# Side-chain edits to a minibinder against a DUF559 domain-containing protein

The surface covered by the binder consists mainly of a target helix and the loop that follows it, a stretch that mixes hydrophobic, polar and acidic side chains. It belongs to a DUF559 domain-containing protein from the Rhizobium/Agrobacterium group.

Target sequence: MADHTGKKASKRHPGKTAQARRLRRDETDAEYRLWYELKSRRLNDFKFSRQVPLGPYIADFVCREKMLIVELDGSQHASSTHDRQRTLWLNTQGYAVLRFWNHEIFEELSQTLDTILVVLNTGTFLPDHPDRYSPALATGNRHQ

The binder is a 64-residue helical minibinder.

Starting sequence: SRERAARQREMAEIRAKLEVLTPEFRALMEEYKTAGPAIEKQERKVQRKLLKAAHRLRELKAAE

Predicted complex (target, then binder):
């Protein structure tokens, strides 16, 4: 993470460089931790794929049968126009998006898996905060 | 022209439909507004039951 001019004599900024490495490690660890529970149809025989290209985006985990995307997010304090545009686009493609923070994977994994399973079974969720669940948008009568 | 008259008749038919549909839509929105909080409360209660059932299913599956 660069937060100063690129003219510094050393690339080592132990506080910021170490924080960047910890953040990347935490994101990778959370992805592998959740993937272990989703892979090989371990969550009630639902198939998930990891790192799935969808249009201009790459989704963390996808159950195509249920059109559900599960995403992990390391930032809890920022909502960007790009993130909202990405989510809306995925919703217009028929995907619901369910999001968890990385710390929830480590601290509340059982509840996370319960929530994922409820969405897989019911196709809906009443979220505890605005970023948790974005339902798929209904397609009109495009087939007729 | 006959084309202009046909367009005006179609506009009149659409306006008549709007006059019927508008109060129907408003009535439905008022019903939702008055019932919405009570329905949301019941939805949360049912969702808690679904989460508990999902947890139990995962426990039983793990015991296999």
């Amino acid at each position: 993470m660069a937060d100063h001019t690129g003219k510094k004599a050393s690339k080592r900024h132990p506080g910021k460089t170490a924080q960047a490495r910890r953040l990347r490690r935490d994101e990778t660890d959370a992805e592998y931790r959740l993937w272990y529970e989703l892979k090989s149809r371990r969550l009630n025989d639902f198939k998930f794929s990891r790192q799935v290209p969808l249009g201009p985006y790459i989704a963390d985990f996808v159950c195509r049968e249920k059109m559900l995307i599960v995403e992990l997010d390391g930032s809890q304090h920022a909502s960007s126009t790009h993130d909202r545009q990405r989510t809306l686009w995925l919703n217009t493609q028929g995907y619901a998006v369910l999001r968890f923070w990385n710390h929830e994977i480590f601290e509340e994994l059982s509840q996370t898996l319960d929530t994922i399973l409820v969405v897989l079974n019911t196709g809906t969720f009443l979220p505890d905060h605005p970023d948790r669940y974005s339902p798929a948008l209904a397609t009109g009568n495009r087939h007729q | 022209s006959r084309e202009r008259a046909a367009r005006q008749r179609e506009m009149a038919e659409i306006r008549a439909k709007l006059e019927v549909l508008t109060p129907e839509f408003r009535a439905l929105m008022e019903e939702y507004k008055t019932a919405g909080p009570a329905i949301e409360k019941q939805e949360r209660k049912v969702q808690r039951k679904l989460l508990k059932a999902a947890h139990r299913l995962r426990e039983l599956k793990a015991a296999e």

All structures and outcomes here are computed with a structural model, so the effects are plausible but unconfirmed by measurement. Each candidate is made from, and compared with, the best design so far, called the parent.

## Candidate 1: A54Y

Ala54, on the binder's second helix, becomes tyrosine. The starting design cannot be placed reliably on the target, so the alanine has no assignable contacts.

The edit is predicted to strengthen binding greatly, and this candidate becomes the parent. Tyr54 lies against Leu117, Val118 and Asn121 of the target helix and hydrogen-bonds to Asn121. The ring probably covers hydrophobic surface beyond the reach of a methyl group, while the hydrogen bond helps fix its position.

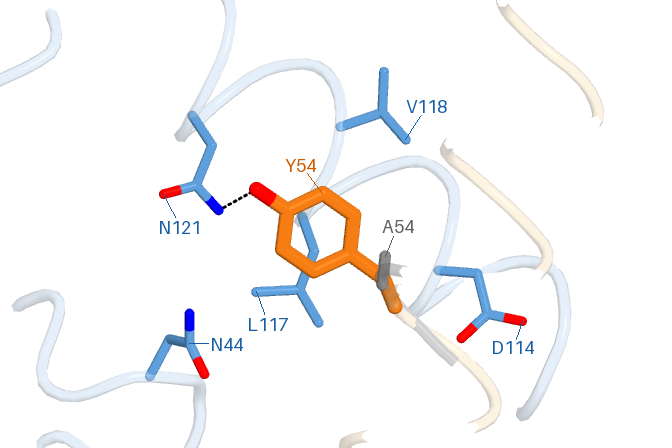
A54Y near target Leu117, Val118 and Asn121, with the old side chain in gray, the new one in orange and target residues in blue. These views use one predicted model apiece and draw its polar contacts as dashes; the text follows the consensus of the predictions, so the two can differ.

## Candidate 2: R26Q

Glutamine replaces Arg26 on the binder's first helix. The arginine rests against target Thr122 and hydrogen-bonds to the backbone of Asn121 and Thr122.

By the score the two designs are about level, so the parent stays. Gln26 keeps the backbone bond to target Thr122 and gives up the other contacts. This suggests that arginine's charge and extra reach add little here.

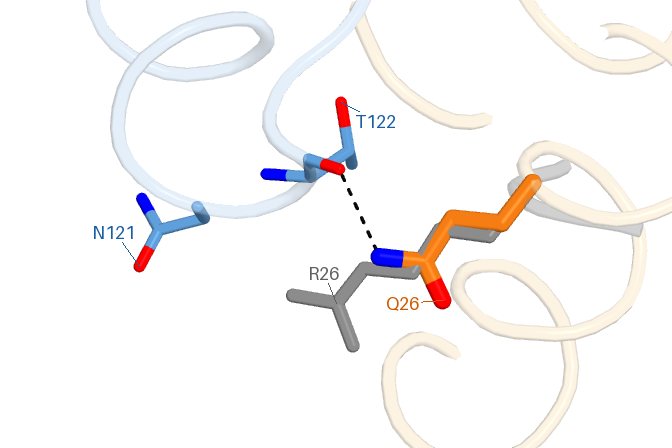
R26Q beside target Asn121 and Thr122.

## Candidate 3: L51E

Leu51, on the binder's second helix, sits against target Asp114, Thr115 and Val118. This candidate has glutamate in its place.

The result is inferior by the score, and leucine is kept. Glu51 retains only the contact with target Val118. The likely cost is a poorer fit along the helix, together with the difficulty of drawing a carboxylate out of water onto a partly hydrophobic surface.

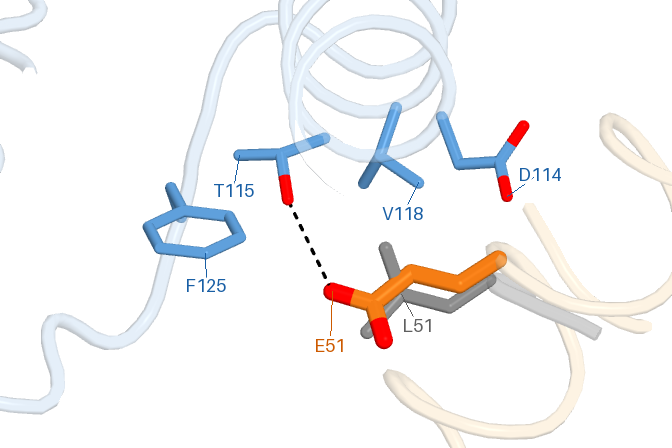
L51E with target Asp114, Thr115, Val118 and Phe125.

## Candidate 4: H55D

Aspartate takes the place of His55, one turn further along the same binder helix. The histidine hydrogen-bonds to target Ser110 and Asp114 and leans against the latter.

This edit is predicted to weaken binding and is dropped. Asp55 still bonds to target Ser110 and still touches Asp114, with a hydrogen bond now involving backbone. However, its negative charge sits close to that of Asp114, and repulsion plausibly outweighs the contacts that remain.

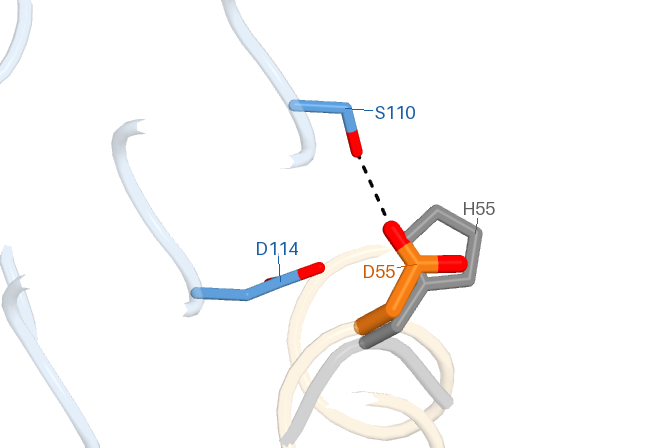
H55D next to target Ser110 and Asp114.

## Candidate 5: H55R

Binder His55, with its hydrogen bonds to target Ser110 and Asp114, now becomes arginine.

The candidate is superior by the score and takes over as parent, carrying A54Y+H55R. Arg55 keeps a hydrogen bond to target Ser110, lies along both Ser110 and Asp114, and forms a salt bridge with Asp114. Charge is the simplest explanation: against a mostly neutral histidine, a negative side chain does worse and a positive one does better.

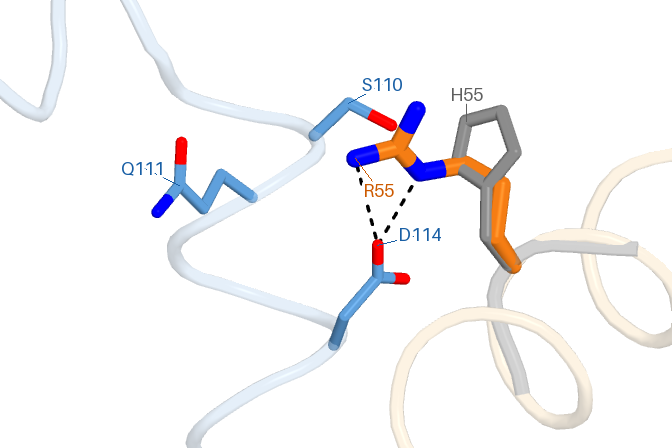
H55R with target Ser110, Gln111 and Asp114.

## Candidate 6: Y54H

Histidine replaces binder Tyr54, which covers target Leu117, Val118 and Asn121 and hydrogen-bonds to Asn121.

Binding is predicted to weaken sharply, so tyrosine stays. His54 touches the same target residues but lacks the hydrogen bond. Its smaller, more polar ring probably also shields the hydrophobic side chains less well. Being aromatic does not appear to be enough at this position.

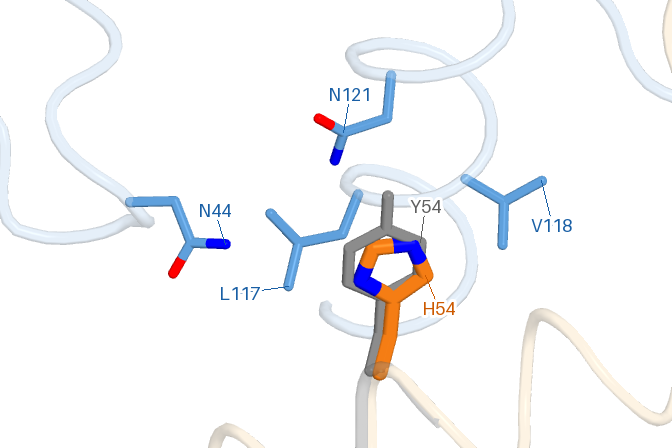
Y54H by target Leu117, Val118 and Asn121.

## Candidate 7: Q47A

Gln47, on the binder's second helix, is shortened to alanine. In the parent it meets Phe125 and Leu126 in the target loop and hydrogen-bonds to the Leu126 backbone.

By the score this candidate is far inferior, and it is set aside. The model no longer settles on a binding arrangement, so no new contacts can be read. Alanine removes both the reach and the amide of glutamine, which may together secure the loop, and this edit cannot separate their contributions.

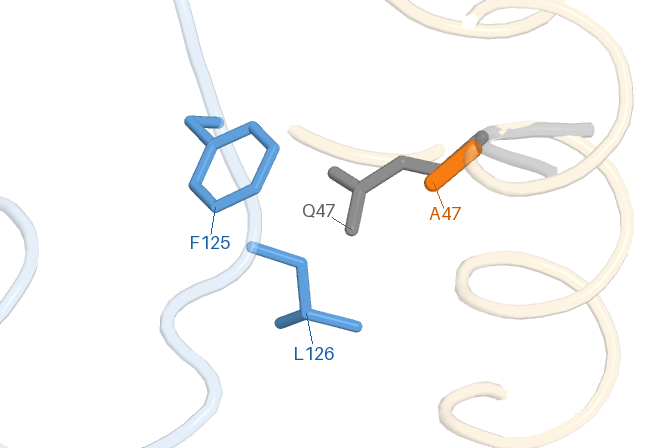
Q47A beside target Phe125 and Leu126.

## Candidate 8: R55N

Binder Arg55 becomes asparagine. The arginine hydrogen-bonds to target Ser110, pairs its charge with Asp114 and lies against both.

The change is predicted to weaken binding, and the parent keeps arginine. Asn55 bonds to target Ser110, touches Asp114 and has a backbone-mediated hydrogen bond with it, but the salt bridge and the close fit against Ser110 are gone. Every residue tried here bonds to Ser110, so the charge facing Asp114 more likely accounts for their differences.

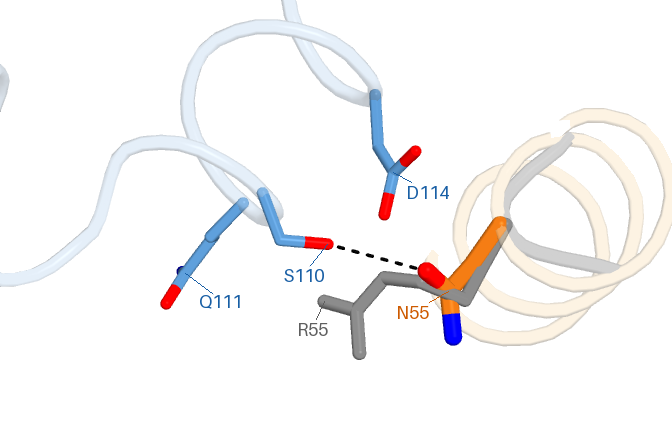
R55N near target Ser110, Gln111 and Asp114.

## Candidate 9: L50R

Arginine is substituted for Leu50, which extends from the binder's second helix to touch target Val118.

The candidate is far inferior by the score and goes no further. Its placement on the target is too uncertain to assign contacts. In the parent, binder Leu50, Leu51 and Tyr54 all meet target Val118, and a long charged side chain probably disrupts that hydrophobic cluster.

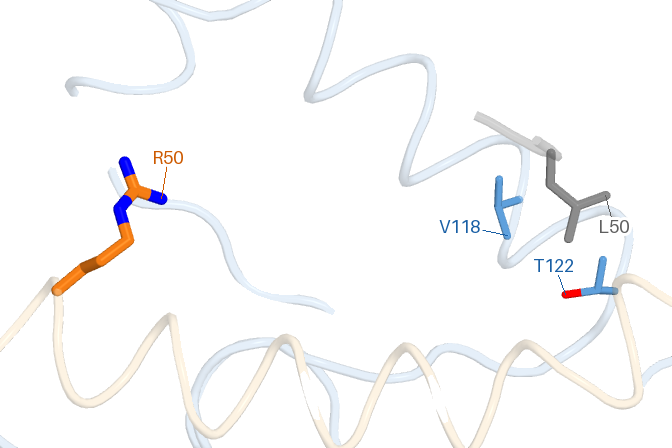
L50R overlaid on the parent's pose, with target Val118 and Thr122.

## Candidate 10: R58Y

Arg58, toward the end of the binder's second helix, becomes tyrosine. The arginine hydrogen-bonds to the side chain and backbone of target Ser110, lies across Ser110, Leu113 and Leu117, and forms a salt bridge with Asp114.

Weaker binding is predicted, and Arg58 is retained. Tyr58 only grazes target Glu37, Ser110 and Leu113. A rigid, neutral ring seems unable to stand in for a flexible chain that follows the leucines and ends in a positive charge.

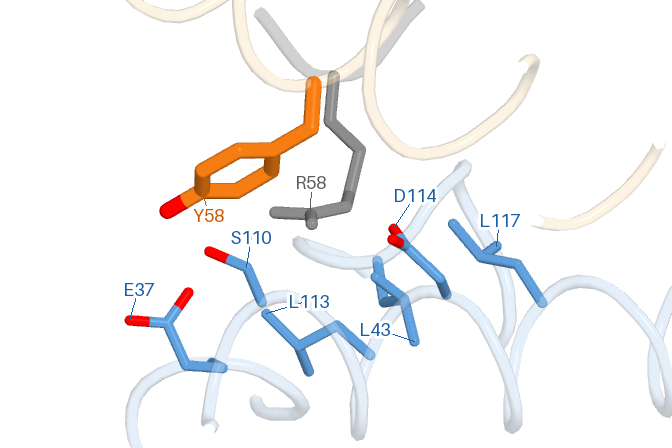
R58Y among target Glu37, Ser110, Leu113, Asp114 and Leu117.

## Candidate 11: Q47D

This candidate puts aspartate at binder Gln47, the residue that touches target Phe125 and Leu126 and bonds to the loop backbone.

The edit is predicted to weaken binding greatly and is not kept. No dependable complex emerges. Aspartate is polar, but it is shorter than glutamine and its charged side chain cannot donate a hydrogen bond. Taken with the alanine result, this suggests a need for glutamine's length, its amide or both.

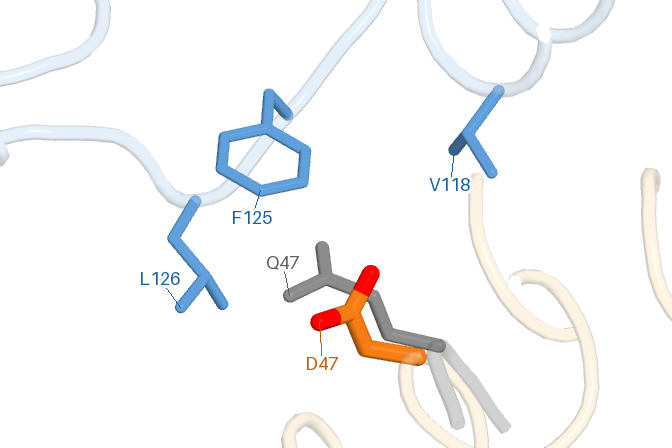
Q47D with target Val118, Phe125 and Leu126.

## Candidate 12: L50K

Binder Leu50, in contact with target Val118, is changed to lysine.

The result is far inferior by the score, leaving the parent in place. As with arginine, the model cannot position the binder with confidence. Lysine's methylene groups apparently do not make up for a branched, uncharged side chain. The benefit of positive charge near target Asp114 does not extend to this position.

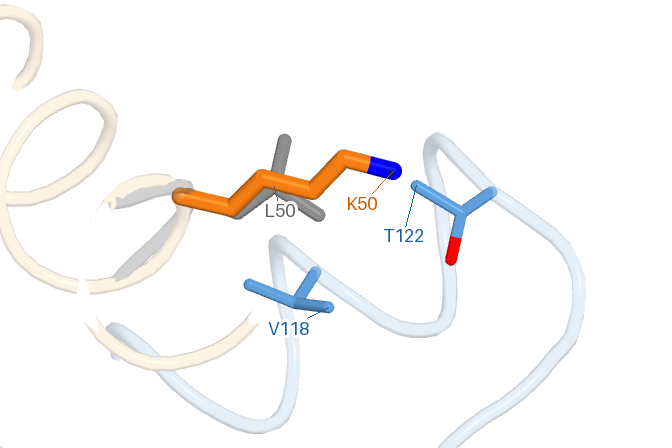
L50K next to target Val118 and Thr122.

## Candidate 13: L51N

Asparagine replaces binder Leu51, which fits against target Asp114, Thr115 and Val118.

A large weakening of binding is predicted, and leucine again stays. There is no trustworthy bound arrangement to inspect. Asparagine is neutral and close to leucine in size, so charge alone cannot explain the results at this position. What it shares with glutamate is polarity, which points to lost hydrophobic contact as the common cause.

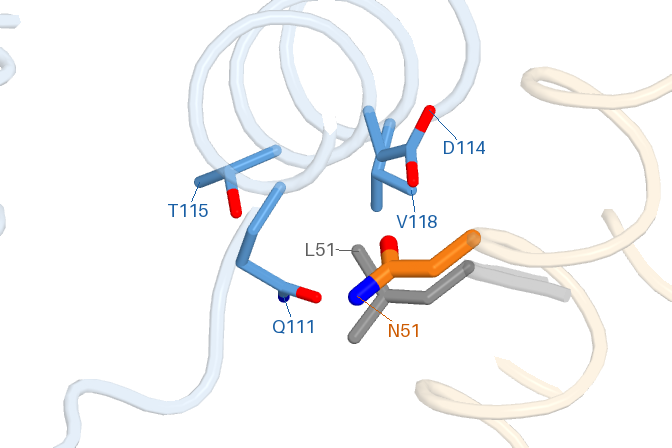
L51N by target Gln111, Asp114, Thr115 and Val118.

## Candidate 14: E40L

Glu40, early in the binder's second helix, makes only glancing contact with target Leu126. Here it becomes leucine.

This candidate is far inferior by the score and is discarded. Leu40 does settle against target Leu126, but binder Arg44 loses its hydrogen bond to the backbone of target Pro127. The new contact may come at the expense of the neighboring fit to the loop, although the contacts do not fully explain so large a drop.

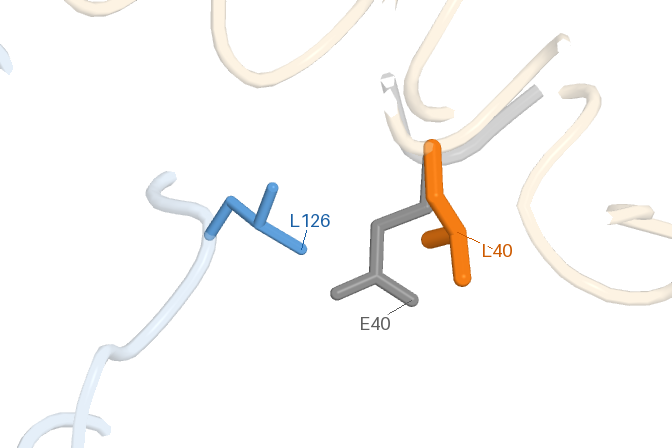
E40L beside target Leu126.

## Candidate 15: R58P

Proline replaces binder Arg58, which bonds to target Ser110, pairs with Asp114 and runs along Leu113 and Leu117.

The edit is predicted to weaken binding severely, and the parent is unchanged. The binder's position becomes uncertain. Like tyrosine, proline cannot form the salt bridge. It also lacks the backbone NH that a helix uses, so local distortion may explain why it costs more.

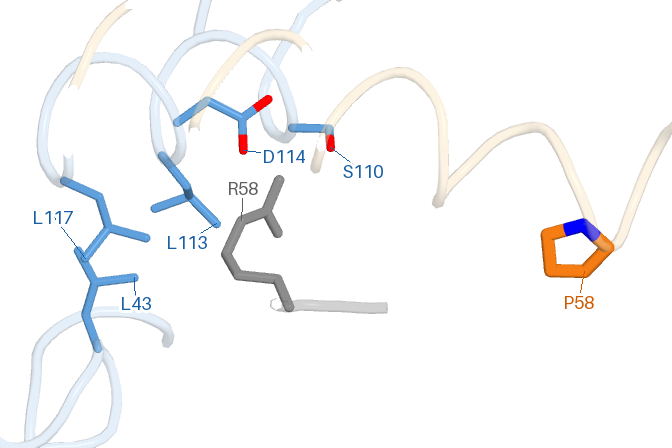
R58P superimposed on the parent's pose, with target Ser110, Leu113, Asp114 and Leu117.

## Candidate 16: Y54E

Binder Tyr54 is exchanged for glutamate. The tyrosine spans target Leu117, Val118 and Asn121, with a hydrogen bond to the last.

By the score the candidate is far inferior, and tyrosine remains. The model finds no convincing way to seat it on the target. A carboxylate is probably a poor cover for leucine and valine. Alanine, histidine and glutamate all lack tyrosine's pairing of a broad nonpolar ring with a far-reaching hydroxyl.

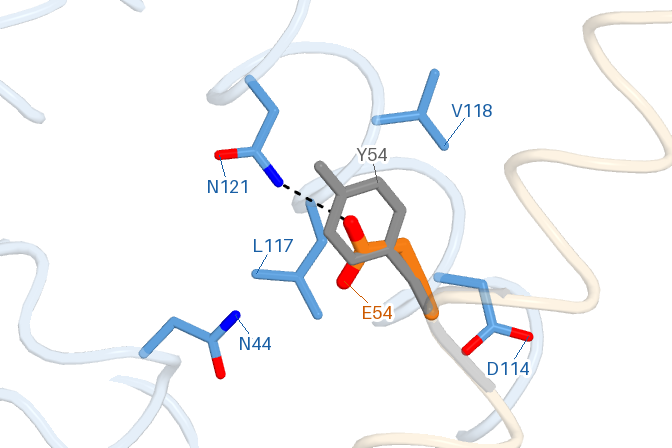
Y54E near target Asp114, Leu117, Val118 and Asn121.

## Candidate 17: E43V

Glu43, on the binder's second helix, only brushes target Leu126. Here it becomes valine.

The edit is predicted to strengthen binding greatly, and the candidate becomes the parent. Val43 sits against target Leu126, probably helping to bury it where glutamate offered little. Binder Leu40 also gains contact with Leu126 yet fares poorly, so the benefit seems to depend on where the hydrophobic group sits and on keeping the neighboring bond from binder Arg44 to target Pro127, as this candidate does.

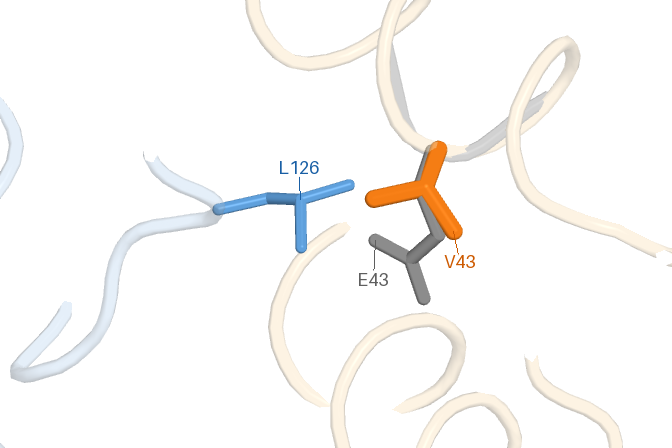
E43V beside target Leu126.

## The final design: E43V+A54Y+H55R

Candidate 17 is the best design overall. It is far superior to the start by the score, and its interface is predicted with confidence.

Final sequence: SRERAARQREMAEIRAKLEVLTPEFRALMEEYKTAGPAIEKQVRKVQRKLLKAYRRLRELKAAE

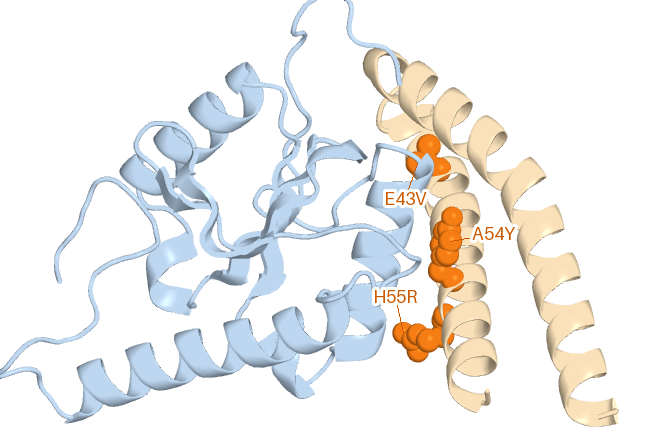
The whole final complex, with the target in pale blue, the binder in pale orange and the side chains changed by E43V+A54Y+H55R as orange spheres.

## What the predictions favor against this target

At the center of the site, the predictions favor hydrophobic cover for target Val118 and Leu117. Binder positions 50 and 51 do best with leucine among the residues tried. Position 54 does best with tyrosine, which also hydrogen-bonds to target Asn121.

Near target Ser110 and Asp114, they favor long, positive side chains. Arginines at binder positions 55 and 58 each combine hydrogen bonding to the serine with a salt bridge to the aspartate.

At the target loop, they favor glutamine at binder position 47, bonding to the Leu126 backbone, and a compact hydrophobic residue such as valine at 43. Binder Arg44 also bonds to the loop backbone, while Thr22, Phe25, Met29 and Tyr32 of the first helix cover the stretch from target Thr122 to Leu126, though no edit tests these residues. Binder position 26 accepts arginine or glutamine about equally.

The predictions argue against positive charge at binder position 50, polar or acidic residues at 51, and alanine, histidine or glutamate at 54. They also disfavor a shortened side chain at 47, an acid at 55, and tyrosine or proline at 58. Added hydrophobic contact is not always a gain: leucine at 40 reaches target Leu126 but comes with a lost hydrogen bond to the loop and much weaker predicted binding.